# Fitting a minibinder to a CMD domain protein

The site on this CMD domain protein poses a problem of mixed chemistry. Its helices display leucines, methionines and aromatic rings, which favor burial, alongside arginines, which need water or a polar partner. A 64-residue minibinder has to accommodate both.

Target sequence: MRDVLDELLGIAPGSRLDTLRALRPDVRAAGQGSEAAIFEAPSGLTAAERHAVARQVALWNDCAALAEHHAAKAGDSPRLPALLAHAEMLTLRPHEANPGKLAPLTAAGLAPTDIVMLSQLIAFVNYQTRMLHGLKLLEGGV

Starting binder sequence: MTKEEMKEIIEELKEESEEKAEALYTLLSEIMDPEDLEMILASAYSSSNFDYLKEMVDKLEDEQ

Structure prediction before any mutation:
Amino acid sequence: MRDVLDELLGIAPGSRLDTLRALRPDVRAAGQGSEAAIFEAPSGLTAAERHAVARQVALWNDCAALAEHHAAKAGDSPRLPALLAHAEMLTLRPHEANPGKLAPLTAAGLAPTDIVMLSQLIAFVNYQTRMLHGLKLLEGGV
Amino acid sequence: MTKEEMKEIIEELKEESEEKAEALYTLLSEIMDPEDLEMILASAYSSSNFDYLKEMVDKLEDEQ
Repeated sequence: MRDVLDELLGIAPGSRLDTLRALRPDVRAAGQGSEAAIFEAPSGLTAAERHAVARQVALWNDCAALAEHHAAKAGDSPRLPALLAHAEMLTLRPHEANPGKLAPLTAAGLAPTDIVMLSQLIAFVNYQTRMLHGLKLLEGGV
Repeated sequence: MTKEEMKEIIEELKEESEEKAEALYTLLSEIMDPEDLEMILASAYSSSNFDYLKEMVDKLEDEQ
């Protein structure tokens, strides 16, 4: 069982931080479940598109380790500019979000279920960067 | 850095995550029912996980 956050932080079994995180094993399991649902499930968004968006969201949040985690599986597509514009808004300007902002995604050929997956993915990766930051604080006050 | 300073930073991280979750509500409000939106929030963000981080801060050994 490999939690992405544990892997990126190098949290060894039996370490202080592993012991603290083990107090809530349901939290670790839920995070792994969300990761699988977003990146491994079938979708109208290709795996290459999903990882490319995740990579860029991690970069905007100054999370190089998470960006590198996604980089090997990231790839280009004709839709990618529209996907990245959506990710940029939700990451850097979430207050601009409104139903009208979906129009460029529809124009790029995304079905409603793909728009939901994309938006969910962006929010999840943004959340992961904050969790990584918080766990880093616990790791030794860096 | 003190435990109180760590918890303040974690609270800010939680608030940033909540802002993005609220953006999803607004963004998707015309294509999803509210119940389905709540399910998306639960899978994309968990505010309680930041509360657990603060709980872990309290369990760190104090340097004396």

Every structure and every shift in binding described here comes from computation, and none has been checked by experiment. Each mutant is made from the running best and compared with it, beginning with the starting binder. Substitutions always refer to the binder.

## 1. What does L13H/L27M/F50Y/V57F do to the contact helices?

In the first helix, Leu13 rests against target Arg130 and His133, and Leu27 against target His86, Leu90 and Leu102. In the third, Phe50 covers target Tyr127, Arg130 and Met131, while Val57 meets target Leu138.

Computed binding goes down sharply. Met27 and Phe57 reach more of the target, and His13 hydrogen-bonds to target His133. However, Tyr50 retains only Arg130, and binder Glu16 loses its salt bridge to that arginine. These losses may outweigh the gains, though no single substitution can be blamed.

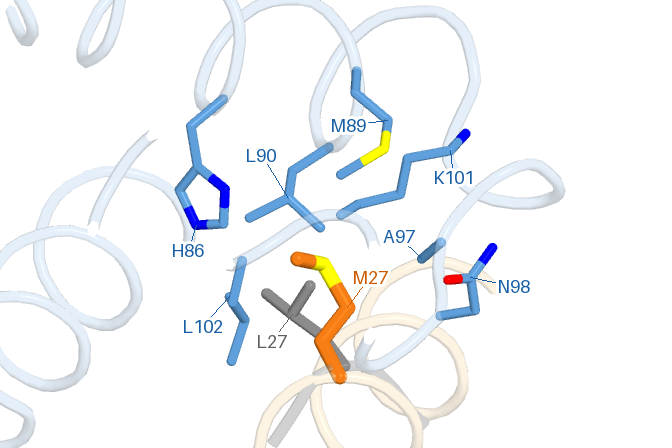
L27M is shown near target His86, Leu90 and Leu102, with the old side chain gray, the new one orange and target residues blue. Dashes in these pictures mark polar contacts in a single prediction; the text goes by what most predictions agree on, which may be fewer bonds.

## 2. How does L27V alone compare?

This shortens the leucine lying against target His86, Leu90 and Leu102.

The mutant is predicted to bind far worse, and no reliable bound arrangement emerges. Valine probably cannot reach as far into this patch, and its branch near the backbone suits a helix less well.

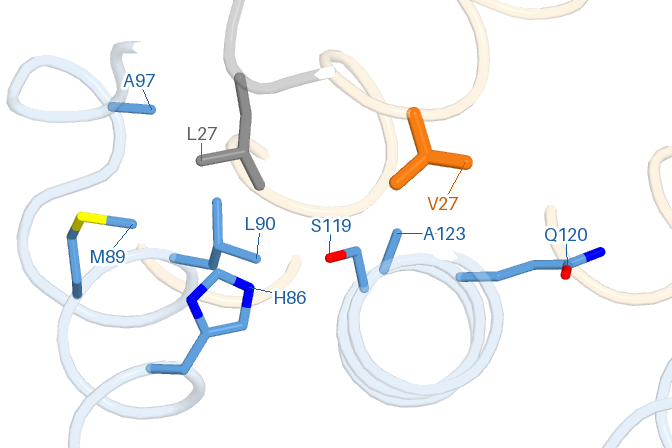
L27V is overlaid on the earlier design's pose, near target His86, Met89 and Leu90.

## 3. What happens with L24V/L27V/E30M/S46Y?

Besides Leu27, this changes Glu30, which lies against target Pro99. Leu24 only grazes target Ser119 and Ala123, as Ser46 does target Tyr127.

The set is computed to be strongly unfavorable, with no dependable placement of the binder. L27V does that by itself, so little can be learned about its companions.

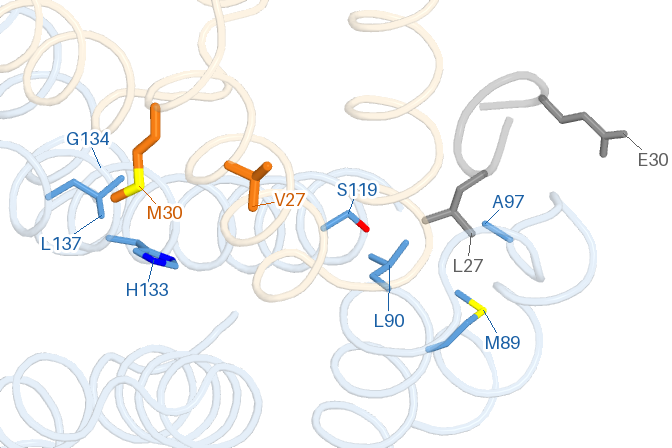
L27V and E30M are superimposed on the earlier pose, with target Met89, Leu90 and Ala97 among the residues drawn.

## 4. How does L24E/L27M/I31K/S46A fare?

Leu24 and Ser46 sit at the fringe of the interface, while Leu27 and Ile31 share target Leu102.

Computed binding goes down. Glu24 hydrogen-bonds to target Ser119, Met27 spreads to target Met89, Ala97 and Asn98, and Lys31 still meets Leu102. Ala46 remains marginal. Placing charges beside target leucines may cost more than the new contacts return.

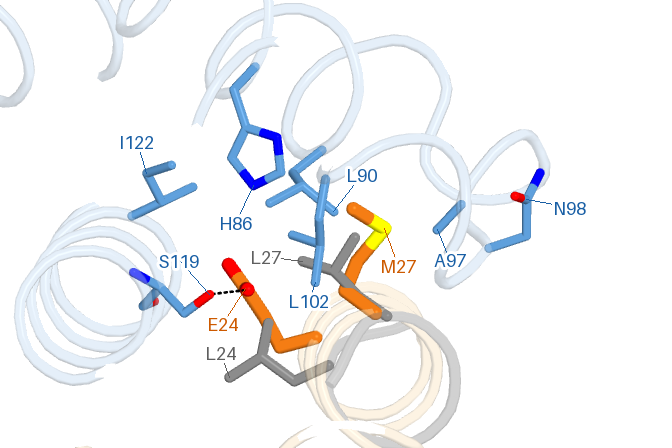
L27M and L24E appear with target residues including Leu90, Leu102 and Ser119.

## 5. What does I9V change?

Ile9, early in the first helix, leans on target Leu137.

Predicted binding is essentially unchanged. Val9 keeps the contact, suggesting that isoleucine's extra carbon adds little here. The running best stays as it is.

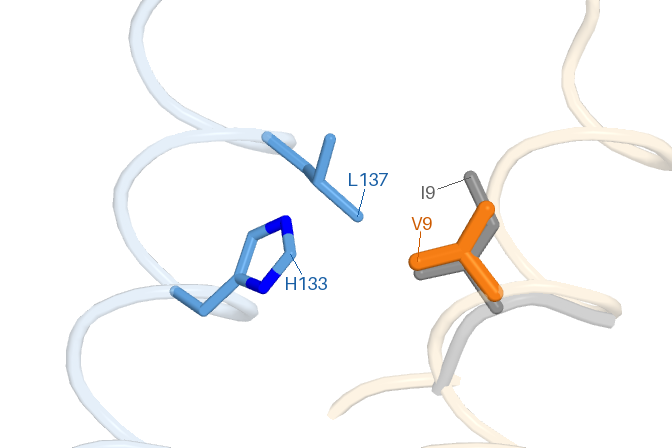
I9V is shown beside target His133 and Leu137.

## 6. What follows from I9A/K20M/M32W/L60D?

Ile9 meets target Leu137, Met32 target Val116, and Leu60 target Leu138. Lys20 hydrogen-bonds to the backbone of target Thr91 and touches target Pro94 and Asn126, close to the like charge of target Arg130.

Computed binding holds about level, so the mutant is not kept. Ala9 nearly lets go of Leu137, while Trp32 adds target Thr113. Met20 removes a positive charge and settles against target Leu90, Ala123 and Asn126. Asp60 gives up Leu138 but forms a salt bridge with target Arg16. Gains and losses may cancel.

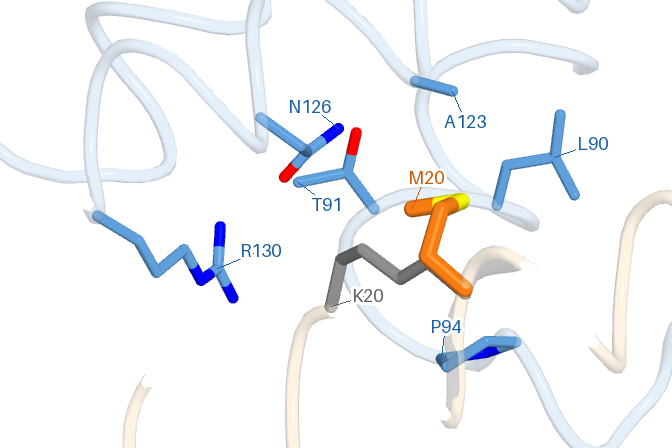
K20M is shown among target Leu90, Thr91, Pro94, Ala123, Asn126 and Arg130.

## 7. How does the third helix respond to F50Q/L53V/M56Y/L60T?

These positions form a nonpolar stripe. On the target, Phe50 covers Tyr127, Arg130 and Met131; Leu53 meets Met131, Gly134 and Leu135; Met56 touches Leu20, Arg21 and Leu138; and Leu60 also meets Leu138.

Predicted binding falls steeply, and the complex cannot be modelled with confidence. Making the stripe more polar and reshaping it plausibly spoils the fit, although the individual effects cannot be separated.

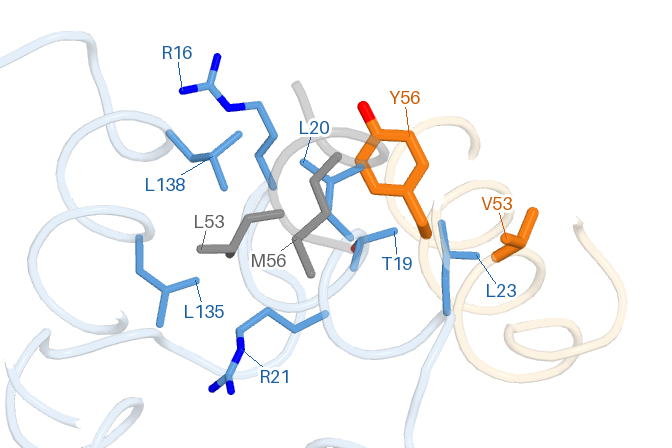
L53V and M56Y are laid over the earlier pose, near target Leu20, Arg21, Leu135 and Leu138.

## 8. What is the effect of L53A?

Only Leu53 changes, where it faces target Met131, Gly134 and Leu135.

This mutant is predicted to bind much worse and has no trustworthy bound pose. Glycine leaves a hollow on a helix surface that a partner's leucine can fill. Alanine presumably leaves it empty, despite being a good helix former.

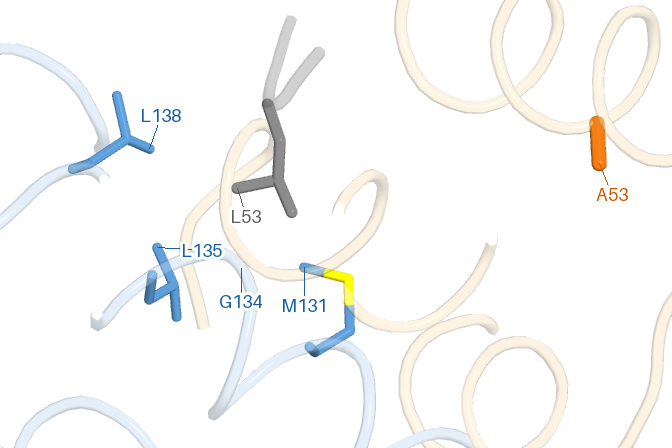
L53A is placed on the earlier pose, opposite target Met131, Gly134, Leu135 and Leu138.

## 9. Where does K20D/L24F/L27F/V57A lead?

Lys20 sits near target Arg130, Leu24 skims target Ser119 and Ala123, Leu27 lies against target His86, Leu90 and Leu102, and Val57 touches target Leu138.

The combination is computed to be unfavorable. Asp20 forms a salt bridge with Arg130, and Phe24 rests against target Ser119, Gln120 and Ala123. Phe27 reaches target Lys101, Leu105 and Ile115 but leaves Leu90. Ala57 scarcely reaches Leu138, and binder Ser43 loses its hydrogen bonds. The bulky rings may shift the binder, masking any benefit from the salt bridge.

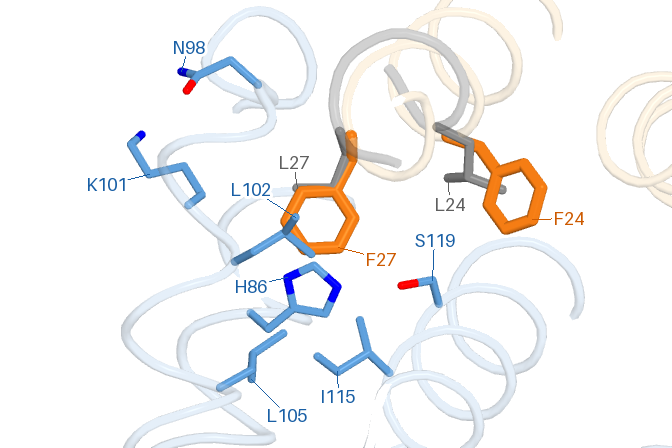
L27F and L24F are shown with target residues including His86, Leu102, Ile115 and Ser119.

## 10. What comes of M6K/K20D/T26N/K59R?

Met6 brushes target Leu137, and Thr26 brushes target Ala97, Asn98 and Pro99. Lys20 still sits near target Arg130, while Lys59 lies along target Leu20 and Leu23.

Computed binding goes up, and this mutant becomes the running best. Asp20 turns a likely repulsion into a salt bridge with Arg130, and Lys6 touches Leu137 and hydrogen-bonds to its backbone. Asn26 stays peripheral, and Arg59 keeps only target Leu20. The charge reversal is an appealing explanation, but it is not isolated, and it also occurs in the unfavorable mutant 9.

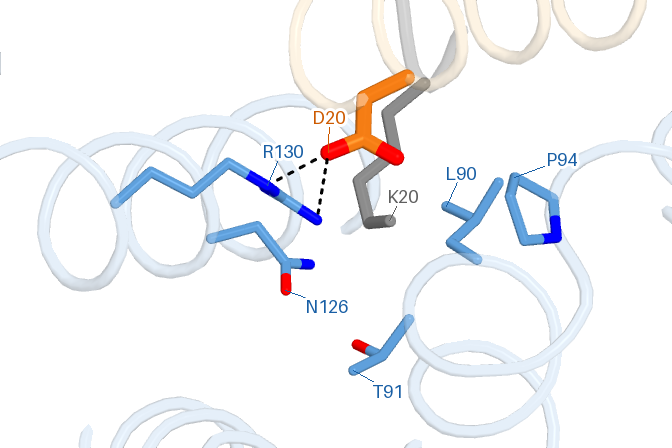
K20D is shown with target Leu90, Thr91, Pro94, Asn126 and Arg130.

## 11. What does Y52H do?

In the new running best, Tyr52 lies against target Arg24 and hydrogen-bonds to the backbone of target Leu20.

The prediction hardly moves, and tyrosine stays. His52 keeps the Arg24 contact without the hydrogen bond, while binder Ser43 regains bonds to target Ser34 and Gln120. The tyrosine's bond seems dispensable, or its loss is offset.

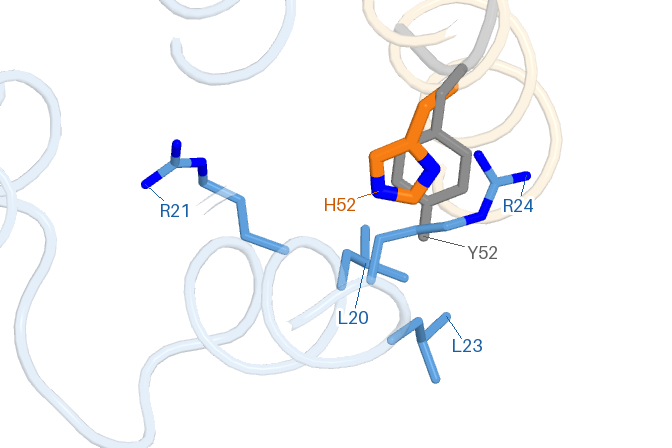
Y52H appears beside target Leu20, Arg21, Leu23 and Arg24.

## 12. How much does E63N matter?

Glu63, in the binder's tail, forms a salt bridge with target Arg16.

The substitution is computed to be roughly neutral and is not retained. Asn63 makes only glancing contact with Arg16. A salt bridge on a flexible end may be worth little, since water competes for both charges.

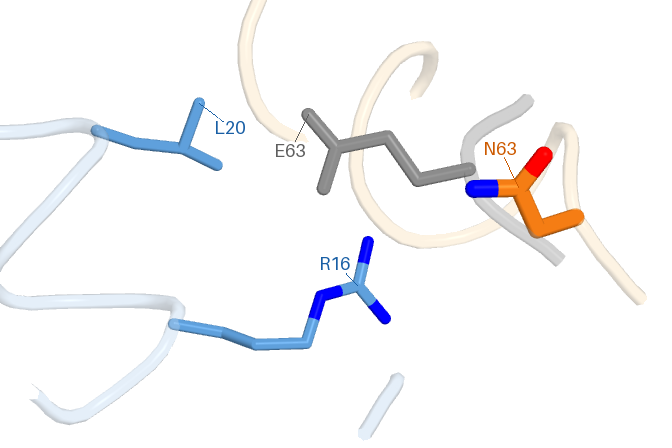
E63N is shown near target Arg16 and Leu20.

## 13. What results from K6V/L24M/L27V/L53V?

Lys6 hydrogen-bonds to the backbone of target Leu137, and Leu24 touches target Ser119. Leu27 occupies the patch around target Leu90, and Leu53 the hollow at target Gly134.

Computed binding goes down a long way, leaving no credible pose. This agrees with the cost of shortening either Leu27 or Leu53 alone, and says little about positions 6 and 24.

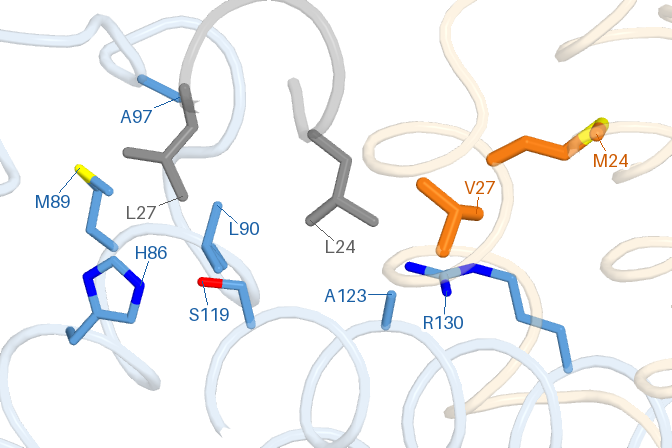
L27V and L24M are overlaid on the earlier pose, near target His86, Leu90, Ser119 and Ala123.

## 14. How does K6H/D20S/S43L/R59K compare?

Lys6 bonds to the backbone of target Leu137, and Asp20 pairs with target Arg130. Ser43 lightly touches target Ala30, and Arg59 lies against target Leu20.

The mutant is predicted to bind worse. His6 and Ser20 lose those polar links and hardly engage the target. Leu43 makes a backbone hydrogen bond to target Ser34, and Lys59 preserves the Leu20 contact. The result supports a role for Lys6, Asp20 or both, without distinguishing them.

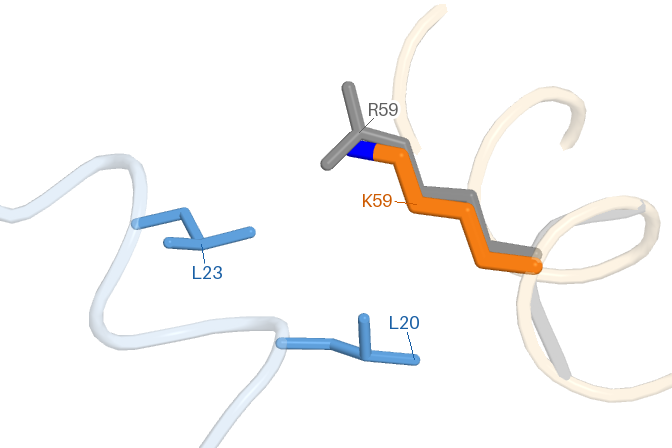
R59K is shown next to target Leu20 and Leu23.

## 15. What happens with L13P?

Leu13 sits within the first helix, against target Arg130 and His133.

Proline here is computed to be highly unfavorable. Pro13 keeps Arg130 but loses His133. It also lacks the backbone NH needed for helical hydrogen bonding, so distortion of the helix probably adds to the lost packing.

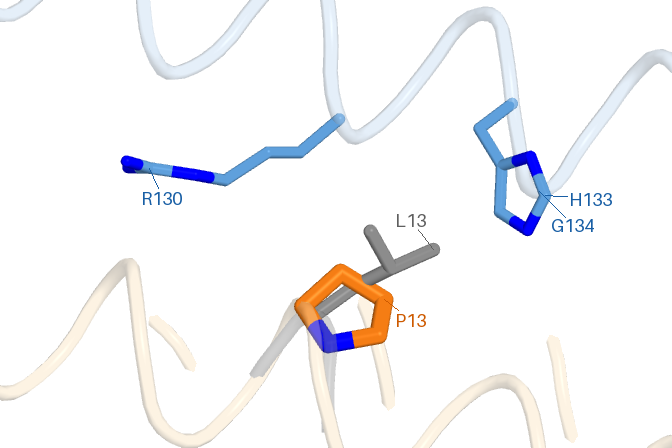
L13P is shown facing target Arg130, His133 and Gly134.

## 16. What is the effect of N49A?

Asn49, near the start of the third helix, touches target Val27 and hydrogen-bonds to target Tyr127.

Computed binding goes up, making this the running best. Ala49 nestles against target Tyr127 and Met131, and binder Ser17 gains a hydrogen bond to target Arg130. A methyl group may suit this largely nonpolar spot better than an amide that must shed water, and alanine also favors helices.

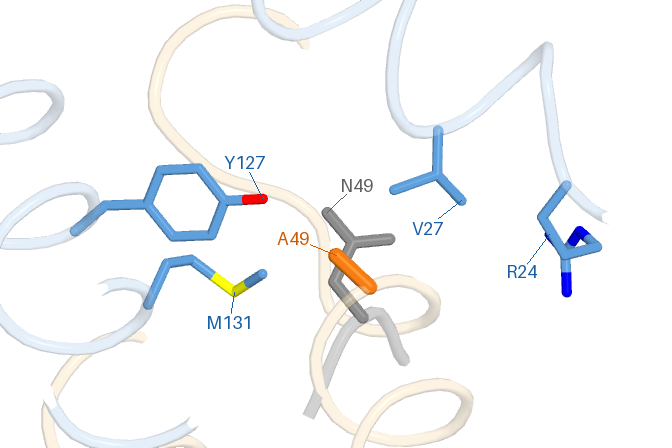
N49A appears among target Arg24, Val27, Tyr127 and Met131.

## 17. What does A23L/S43G/M56A/L60F bring?

Ala23 meets target Pro94, and Ser43 hydrogen-bonds to target Ser34 and Gln120. Met56 spans target Leu17, Leu20, Arg21 and Leu138, while Leu60 touches target Arg16, Leu20 and Leu138.

Predicted binding drops substantially. Leu23 finds no new partner, Gly43 loses the Gln120 bond, and Ala56 loses Leu17 and Arg21. Phe60 picks up Leu17, apparently without compensating. Reduced packing and a helix loosened by glycine could both contribute.

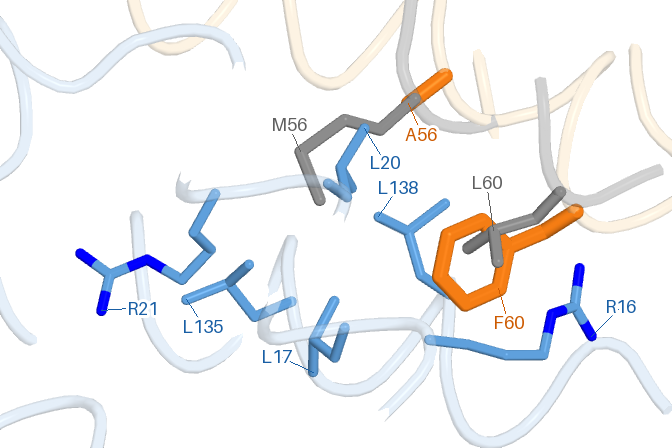
L60F and M56A are shown with target Arg16, Leu17, Leu20, Arg21, Leu135 and Leu138.

## What does this target want from a binder?

The overall best is mutant 16, carrying M6K/K20D/T26N/N49A/K59R. It is predicted to bind far better than the start, with a confidently modelled interface.

Final binder sequence: MTKEEKKEIIEELKEESEEDAEALYNLLSEIMDPEDLEMILASAYSSSAFDYLKEMVDRLEDEQ

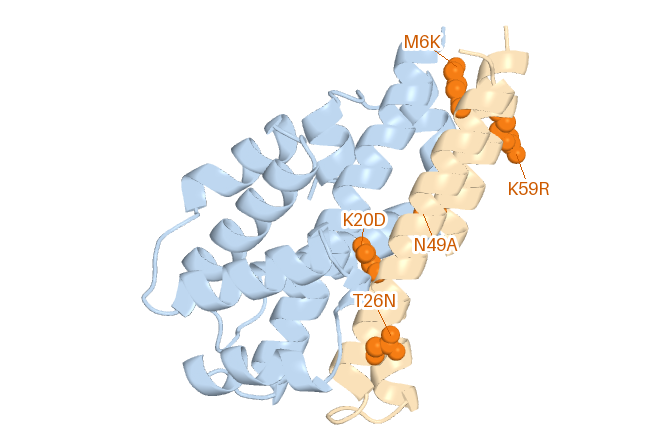
The whole final complex is shown with the target pale blue, the binder pale orange and side chains that differ from the start as orange spheres.

The predictions favor leucine at binder positions 27 and 53, filling the patch around target Leu90 and the hollow at target Gly134. Binder Leu13, Phe50 and Met56 extend this nonpolar packing, although the evidence for the last two comes from combined substitutions. At position 49, small, nonpolar alanine is preferred to asparagine beside target Tyr127 and Met131.

Around target Arg130, the favored design offers acidic or polar partners in binder Glu16, Ser17 and Asp20, while its Lys6 lies against target Leu137. The support for Asp20 and Lys6 is joint rather than individual. Binder positions 9, 52 and 63 tolerate the modest changes tried.

The predictions argue against shortening Leu27 or Leu53 and against proline at position 13. They also caution against making the third helix's contact stripe more polar, or assuming that a bulkier side chain helps simply because it touches more of the target.